A nanobody against TonB from Achromobacter pestifer

How does a small protein grip a surface where charges sit right beside greasy side chains and bare backbone? That was the problem posed by this site on the energy transducer TonB from Achromobacter pestifer. A helix and the loop after it offered small and nonpolar residues, while arginines and acidic groups lay along the edges and on neighbouring strands.

The target sequence was: MAYAGQVKARIETALSTLDDTVTQRLRAAEPQAGAAQSWVARVWVDRHGTLSGLELDEQAGSAVERELRALLVGMPIGESPPEKLRLPIIMRLDWTEAPPPGNAEGTPPVVPH

The starting nanobody was: EVQLAESGGGLVEPGGSLRLSCAASGRGVVFDYMGWGRQAPGKQRELVATISYRGIANYVDSVKGRFTISRDNAKNTVYLQMNSLKPEDTAVYYCNANPPSRGGPPEESWGQGTQVTVSS

Co-folded model of the target and the binder:
Amino acid sequence: MAYAGQVKARIETALSTLDDTVTQRLRAAEPQAGAAQSWVARVWVDRHGTLSGLELDEQAGSAVERELRALLVGMPIGESPPEKLRLPIIMRLDWTEAPPPGNAEGTPPVVPH
Amino acid sequence: EVQLAESGGGLVEPGGSLRLSCAASGRGVVFDYMGWGRQAPGKQRELVATISYRGIANYVDSVKGRFTISRDNAKNTVYLQMNSLKPEDTAVYYCNANPPSRGGPPEESWGQGTQVTVSS
């Protein structure tokens, strides 16, 4: 669905531009060992095109959900939703964590043996 | 129940400034976002500015560069600094907040409003 894709893209763009402090809060909130950096989300958008609510699946943990809501709720999507948009929009959100400060730039491309 | 109390409205000349405040009171609810809307006579209420819990601010185009939203999470208070006011900014300004909810559509809370009048 075109609008749902716009919502997903806007959210993932916001997640890709996080500053280091926010990135560290998300990293700290992730479940330990075996945790995915991919979440199933339920997203609400109000009639003005503002992200008005966000929930994650239970596997993501409540701390990650709180951090994502604190960052994203209130953000404009850019366009108002279609009149008959079904809410919530269910989507998978992918987050690629930025490398830790101080050492990411020196790593050569991985070359398989 | 959450109570939202706006203050800071008044009469000001064009080009003037006002600072609105809205304090949330209640059972220590944390708000996902807070914001301001306004309603001019004979018009629909429009959202003016929002700010996320972490301080990400968004504005409608008609107020960008003139209005600044901020929040103090320790006081559950949101502010709107309004500079370079124009007669078209005349409206009742309402505080808006979105507490977290689960399992259903989020609920918004609105205050009673504070009148802002810009006229010579």
């Amino acid at each position: 669905m075109a609008y749902a894709g716009q919502v997903k893209a806007r959210i993932e763009t916001a997640l890709s531009t996080l500053d280091d402090t926010v990135t560290q809060r998300l990293r700290a909130a992730e479940p330990q060992a075996g945790a995915a950096q991919s979440w199933v989300a339920r997203v609400w958008v109000d009639r003005h095109g503002t992200l008005s609510g966000l929930e994650l699946d239970e596997q993501a943990g409540s701390a990650v959900e709180r951090e994502l809501r604190a960052l994203l709720v209130g953000m404009p999507i850019g366009e108002s939703p279609p009149e008959k948009l079904r809410l919530p929009i269910i989507m998978r959100l992918d987050w690629t964590e930025a490398p830790p400060p101080g050492n990411a730039e020196g790593t050569p491309p991985v070359v398989p043996h | 129940e959450v109570q939202l109390a706006e203050s800071g409205g008044g009469l000001v000349e064009p080009g003037g400034s006002l600072r609105l405040s809205c304090a949330a009171s209640g059972r220590g609810v944390v708000f996902d976002y807070m914001g301001w809307g306004r309603q001019a006579p004979g018009k629909q209420r429009e959202l003016v500015a929002t700010i996320s819990y972490r301080g990400i601010a968004n504005y409608v185009d008609s107020v960008k560069g003139r209005f600044t939203i901020s929040r103090d999470n320790a006081k559950n208070t949101v502010y709107l600094q309004m500079n370079s006011l124009k007669p078209e900014d005349t409206a009742v300004y309402y505080c808006n907040a979105n507490p977290p909810s689960r399992g259903g559509p989020p609920e918004e809370s609105w205050g009673q409003g504070t009148q802002v009048t810009v006229s010579s």

Residues are numbered sequentially along each chain, with no antibody numbering scheme. All structures and outcomes here were computed by a structure prediction model, and real binding may differ.

At the start, the binder's CDR2 loop lay against the target's Ala70 and Leu71, CDR1 covered Val73 and Gly74, and CDR3 reached the strands carrying Trp44 and Ser52. Each candidate made substitutions in the current lead and was compared with it.

1. Asp32Asn in CDR1, together with Arg54Thr in CDR2, was predicted to weaken binding. The binder's Asp32 had formed a salt bridge with the target's Arg69, and its Arg54 had paired with Glu67 while lying against Ala70 and Leu71. Neutral replacements could preserve neither charge pair, but the model could not place this variant reliably, so that explanation remained an inference.

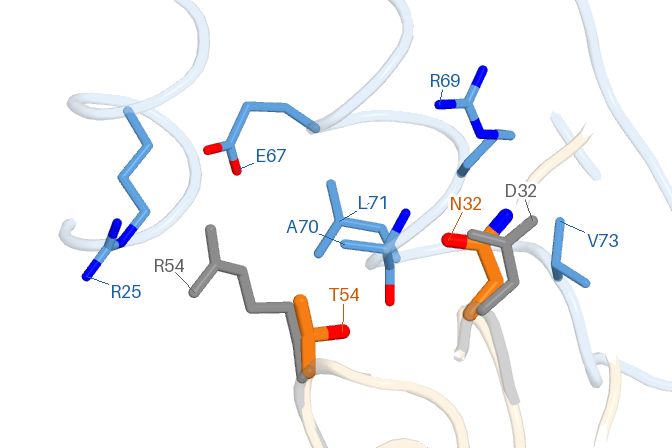
Arg54Thr and Asp32Asn, laid onto the earlier pose, with old side chains gray, new ones orange and target residues, including Glu67 and Arg69, blue. In every panel, a dashed line is a polar contact in that particular model; only those that persist from model to model count as bonds in the text.

2. Arg102Lys and Pro105Ile, both in CDR3, were predicted to be deleterious. The binder's Arg102 had bridged the target's Glu55 and Glu65, while Pro105 only grazed the target's Trp44. Lysine kept the charge without arginine's broad hydrogen-bonding head, and isoleucine removed a backbone constraint. Either could have mattered, and no dependable binding mode emerged.

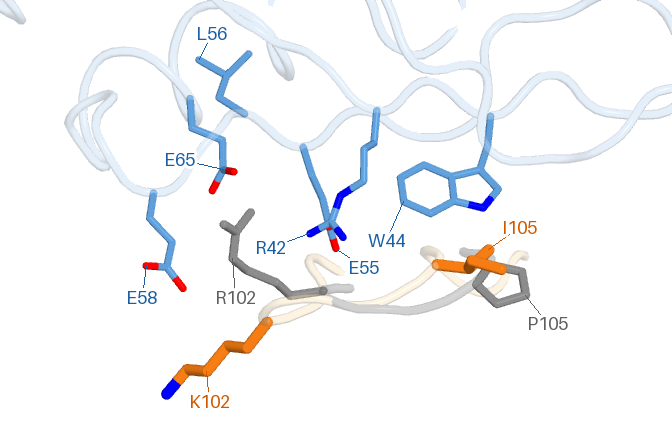
Arg102Lys and Pro105Ile with the target's Trp44, Glu55 and Glu65.

3. For Tyr33Gln in CDR1 and Thr50His in CDR2, the prediction was weaker binding. The tyrosine had covered the target's Ser52, Val73 and Gly74, and the threonine had hydrogen-bonded to the Gly74 backbone. The new arrangement was uncertain, but trading a flat ring for a flexible amide and a small hydroxyl for a bulky ring may have spoiled that fit.

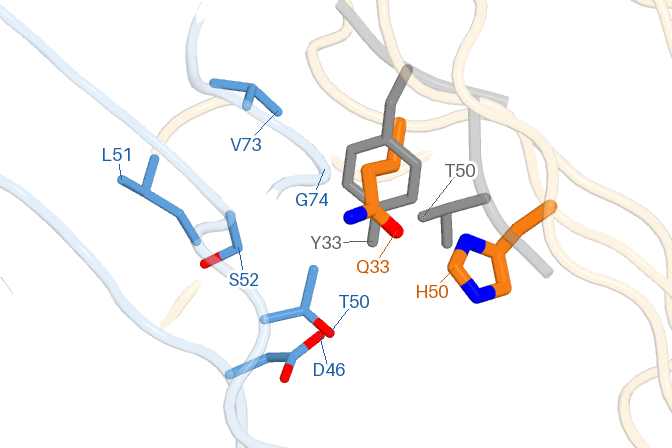
Tyr33Gln and Thr50His with the target's Ser52, Val73 and Gly74.

4. Ser52Thr in CDR2 and Pro100Ser in CDR3 were predicted to strengthen binding greatly. The binder's Thr52 kept serine's hydrogen bond to the target's Ala70 backbone and, one methyl group larger, also packed against Leu71 and Gly74. Ser100 hydrogen-bonded to the target's Arg69, which proline had merely brushed. Both changes looked useful, though their shares could not be separated. This became the current lead.

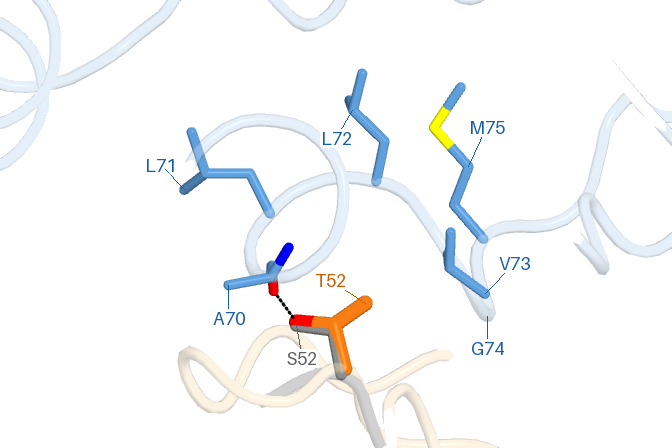
Ser52Thr with the target's Ala70, Leu71 and Gly74.

5. Asn58Tyr in CDR2 with Ser101Arg in CDR3 was predicted to be beneficial. Asparagine had touched only the target's Pro76, whereas the tyrosine spread across Gly74, Met75 and Pro76, a plausible use for a broad ring. The binder's residue 101 kept its backbone hydrogen bond to the target's Arg69, and neighbouring Arg102 gained one to the Leu56 backbone. Both substitutions were carried into the current lead.

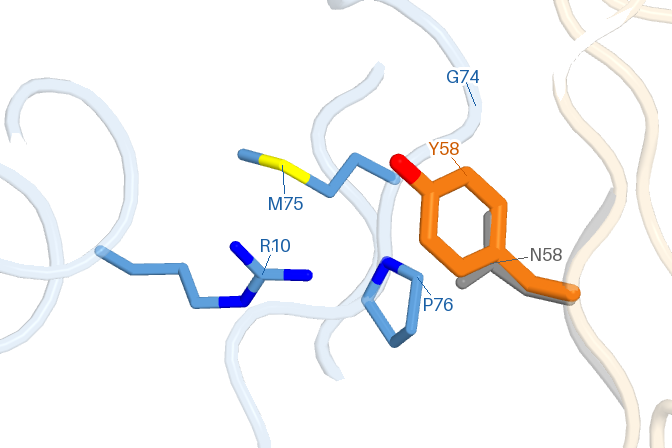
Asn58Tyr with the target's Gly74, Met75 and Pro76.

6. Asp32Ile and Tyr58Thr were predicted to weaken binding severely. Isoleucine could not continue the salt bridge to the target's Arg69, and threonine was probably too short to cover Gly74 through Pro76 as the ring had. With no reliable placement of the nanobody, the cost could not be assigned to either.

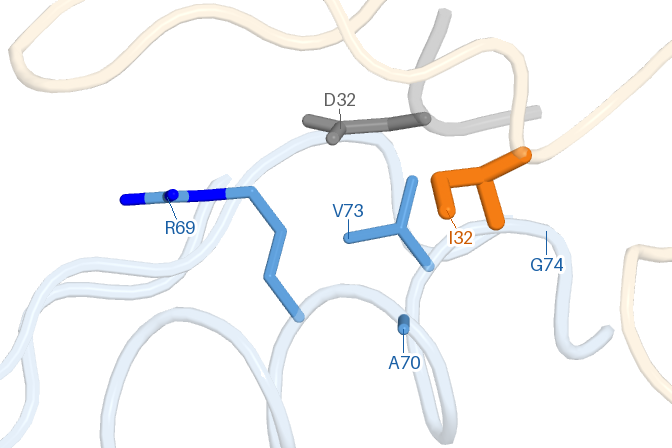
Asp32Ile with the target's Arg69 and Val73.

7. Asp32Asn and Arg54Thr, now made in the current lead, were predicted to be strongly deleterious. The binder's Asn32 rested against the target's Arg69 and Val73 without a salt bridge. Thr54 kept the backbone hydrogen bond to Ala70 but gave up Arg25, Glu67 and Leu71. The binder's Thr52 and Ser100 also lost their hydrogen bonds, suggesting that the disturbance spread beyond the substituted positions.

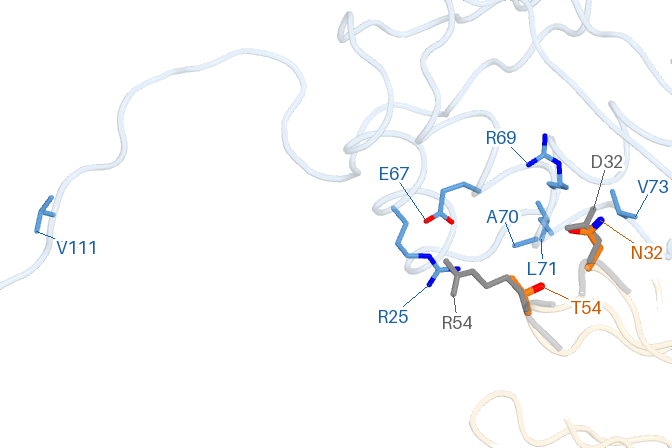
Arg54Thr and Asp32Asn with the target's Arg25, Glu67, Arg69, Ala70 and Leu71.

8. With Tyr33Leu in CDR1 and Gly103Phe in CDR3, predicted binding became much weaker. In the current lead, the tyrosine hydrogen-bonded to the target's Asp46 as well as packing, which leucine's side chain could not do. The glycine's backbone had bonded to the target's Glu55, where a phenyl group might crowd the loop. Both ideas stayed tentative because the model settled on no clear complex.

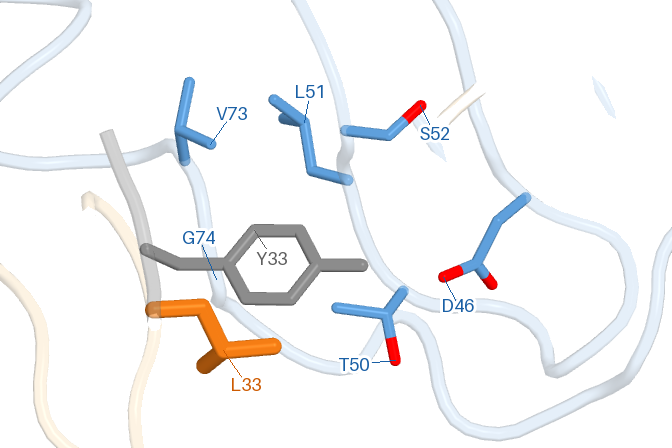
Tyr33Leu with the target's Asp46, Ser52, Val73 and Gly74.

9. Asp32Tyr in CDR1 and Tyr53Ala in CDR2 were predicted to be highly deleterious. The new tyrosine lay against the target's Arg69 and Val73, without the salt bridge. Ala53 still touched the target's Ala70, but the backbone hydrogen bond between them disappeared, as did hydrogen bonds from the binder's Ser100 and Arg102. New polar contacts from the binder's Glu108 to the target's Arg47 and His48 apparently did not compensate.

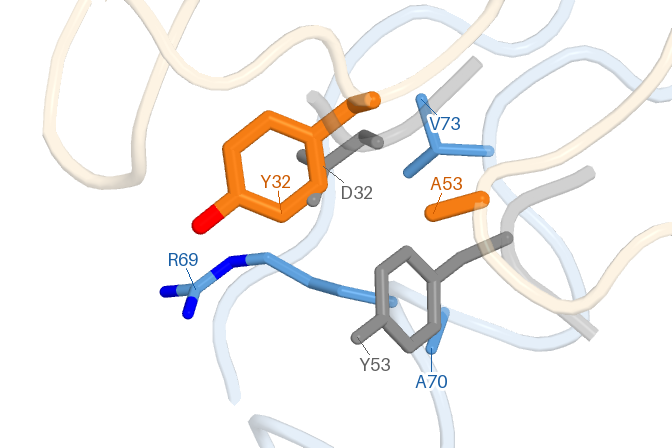
Asp32Tyr and Tyr53Ala with the target's Arg69, Ala70 and Val73.

10. Thr50Glu in CDR2 and Gly104Ser in CDR3 were predicted to weaken binding sharply. The threonine had bonded to the target's Gly74 backbone, and a longer, charged glutamate seemed a poor stand-in. The glycine had only skimmed the target's Trp44 and Glu55, though it may have helped the loop turn. The variant's position on the target was unresolved.

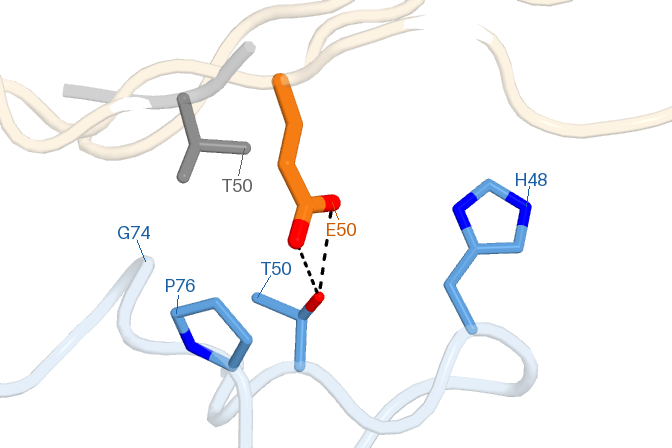
Thr50Glu with the target's His48, Gly74 and Pro76.

11. Ile56Val in CDR2 with Arg102Tyr in CDR3 was predicted to be deleterious. Valine, like isoleucine, scarcely reached the target's Leu71. The tyrosine packed against the target's Glu55 and Arg69 and hydrogen-bonded to Glu65, but arginine's salt bridge to Glu65 and its bond to the Leu56 backbone were gone. Those losses may have outweighed contacts gained elsewhere.

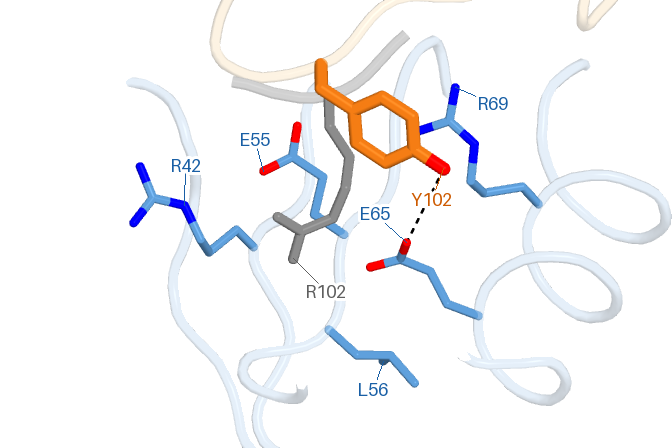
Arg102Tyr with the target's Glu55, Leu56, Glu65 and Arg69.

12. The CDR3 pair Asn98Asp and Gly104Asn was predicted to weaken binding greatly. The binder's Asn98 had hydrogen-bonded to the backbone of the target's Ser52. Aspartate has nearly the same shape but lacks the amide donor, which may have mattered, as may the loss of glycine's flexibility. No trustworthy complex was available to decide between them.

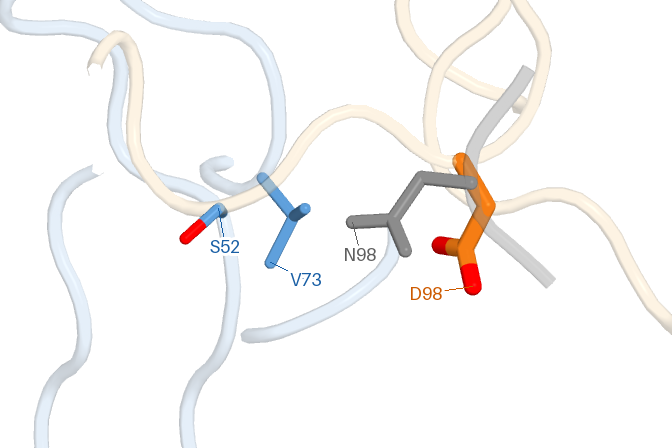
Asn98Asp, laid onto the earlier pose, with the target's Ser52 and Val73.

13. Thr50Gly in CDR2 and Pro105Leu in CDR3 were predicted to be very deleterious. Leucine packed against the target's Trp44 more fully than proline had. Glycine, however, lost the hydrogen bond to the target's Gly74 and made no lasting contact, and the binder's Tyr33 lost its bond to the target's Asp46. The added nonpolar contact seemed a poor exchange for these polar anchors.

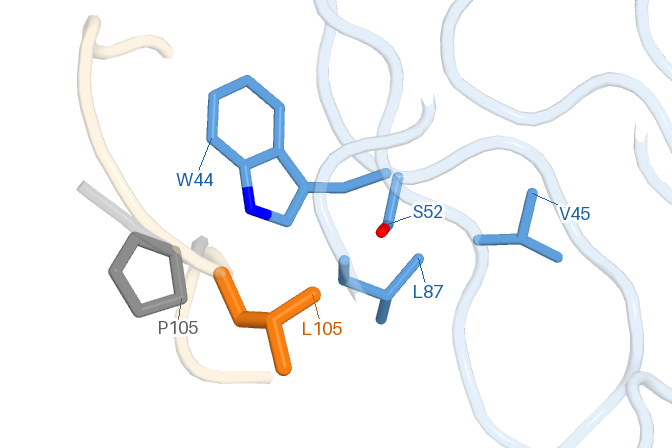
Pro105Leu with the target's Trp44 and Ser52.

14. Arg54Met in CDR2 and Pro99Phe in CDR3 were predicted to strengthen binding. Methionine surrendered the salt bridge to the target's Glu67 but removed a positive charge near Arg25. It kept the backbone bond to Ala70, packed against Ala70 and Leu71, and reached Val22. A long, neutral chain thus seemed to suit a patch that threonine had covered poorly. Residue 99 had no persistent target contact before or after, although it could have reshaped CDR3. Both entered the current lead.

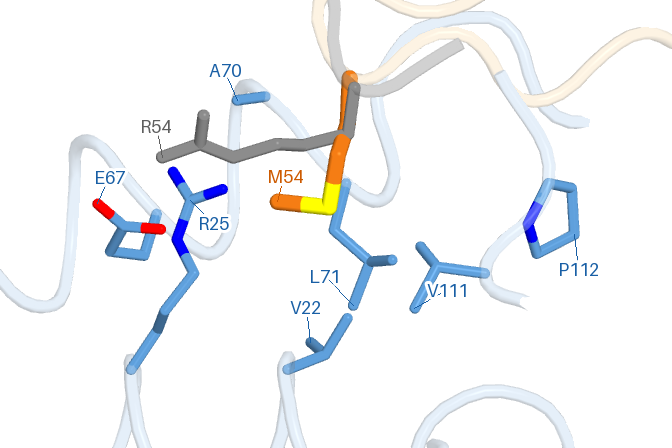
Arg54Met with the target's Val22, Arg25, Glu67, Ala70 and Leu71.

15. Tyr53Phe and Tyr58Val, both in CDR2, were predicted to weaken binding drastically. Phenylalanine removed only a hydroxyl from a residue lying on the target's Ala70, whereas valine removed the whole ring spanning Gly74 through Pro76. The latter was the likelier cause, but the pair was not separated and its docking was uncertain.

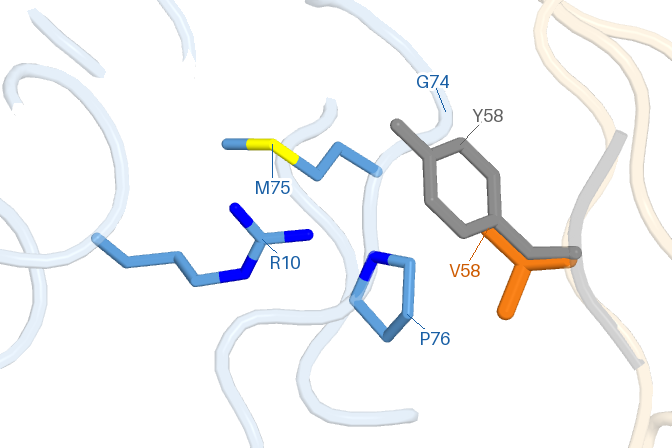
Tyr58Val, laid onto the earlier pose, with the target's Gly74, Met75 and Pro76.

16. Asp32Leu in CDR1 with Pro105Val in CDR3 was predicted to be neutral. Leucine kept the packing against the target's Arg69 and Val73 without a salt bridge. Valine packed against the target's Trp44, and the binder's Gly104 gained a backbone hydrogen bond to the target's Glu55. The salt bridge was therefore dispensable here, perhaps because gains offset it. The current lead stayed unchanged.

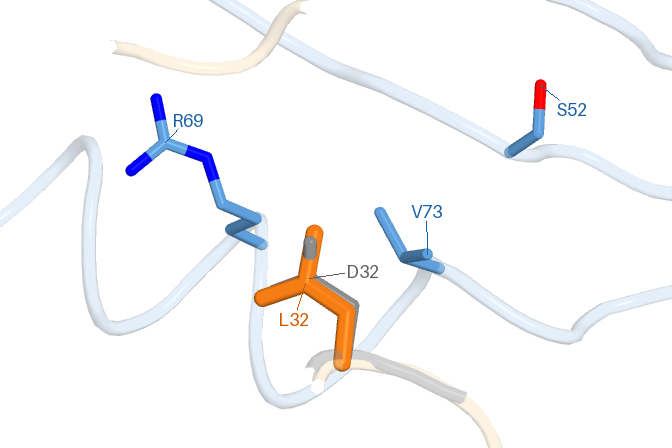
Asp32Leu with the target's Arg69 and Val73.

17. Asp32Gln in CDR1 and Ala57Phe in CDR2 were predicted to be strongly deleterious. Glutamine removed the charge facing the target's Arg69, but so had leucine, so charge alone was an insufficient explanation. The alanine had made no regular target contact, and a large ring there might have disturbed CDR2. Without a credible placement, the cause stayed open.

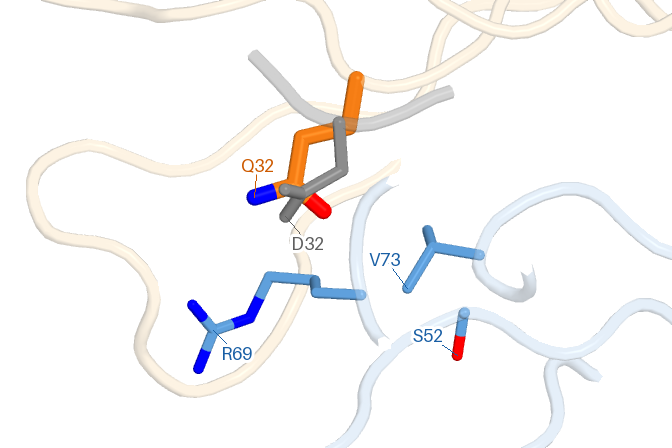
Asp32Gln with the target's Arg69 and Val73.

18. Val29Ile in CDR1 and Ser100Gly in CDR3 were predicted to leave binding essentially unchanged. Neither side chain at position 29 engaged the target consistently. Ser100 by now only brushed the target's Arg69, and glycine bonded to it through the backbone, while the binder's Asn98 lost its bond to the target's Ser52. These shifts may have cancelled, and the current lead was retained.

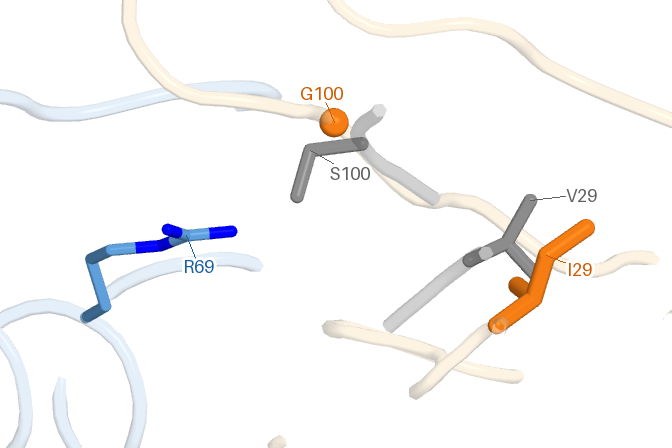
Ser100Gly and Val29Ile with the target's Arg69.

The best design overall was candidate 14, carrying Ser52Thr, Arg54Met, Asn58Tyr, Pro99Phe, Pro100Ser and Ser101Arg. It was predicted to bind far more strongly than the starting nanobody, and its interface was modelled with confidence.

Its sequence was: EVQLAESGGGLVEPGGSLRLSCAASGRGVVFDYMGWGRQAPGKQRELVATITYMGIAYYVDSVKGRFTISRDNAKNTVYLQMNSLKPEDTAVYYCNANFSRRGGPPEESWGQGTQVTVSS

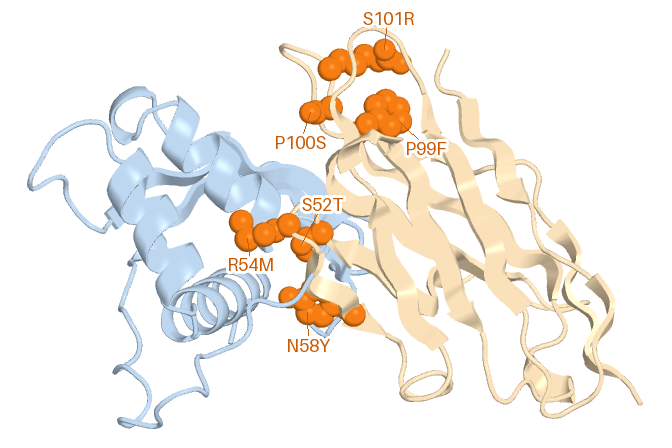
The whole final complex, with the target pale blue, the binder pale orange and side chains that differ from the start as orange spheres.

So what did this target want? Because substitutions came in pairs, the answer for any single position is an inference. The predictions favored close coverage of the target's Ala70 through Pro76, with hydrogen bonds to its exposed backbone. On the binder, that meant threonines at 50 and 52 to bond with the target's Gly74 and Ala70, with Tyr53 also resting on Ala70. It meant a long, neutral side chain at 54 for the target's Val22 and Leu71, and a broad ring at 58 over Gly74 through Pro76. At 33, they favored a tyrosine that both packed and hydrogen-bonded to the target's Asp46.

Around that core, the predictions favored the binder's Asn98 against the target's Ser52 and Arg102 toward its acidic residues, although that arginine's contacts varied between models. The binder's Pro106 packed against the target's Trp44, and its Glu108 met Arg47 and His48. At binder position 32, aspartate suited the target's Arg69, with leucine the only replacement seen in a neutral candidate.

The changes to avoid, by these predictions, were short branched side chains at binder positions 54 and 58, loss of the tyrosine at 33 or the threonine at 50, and replacement of the glycines at 103 and 104. A salt bridge could be given up, but the candidates that did so without a predicted penalty also gained nonpolar packing.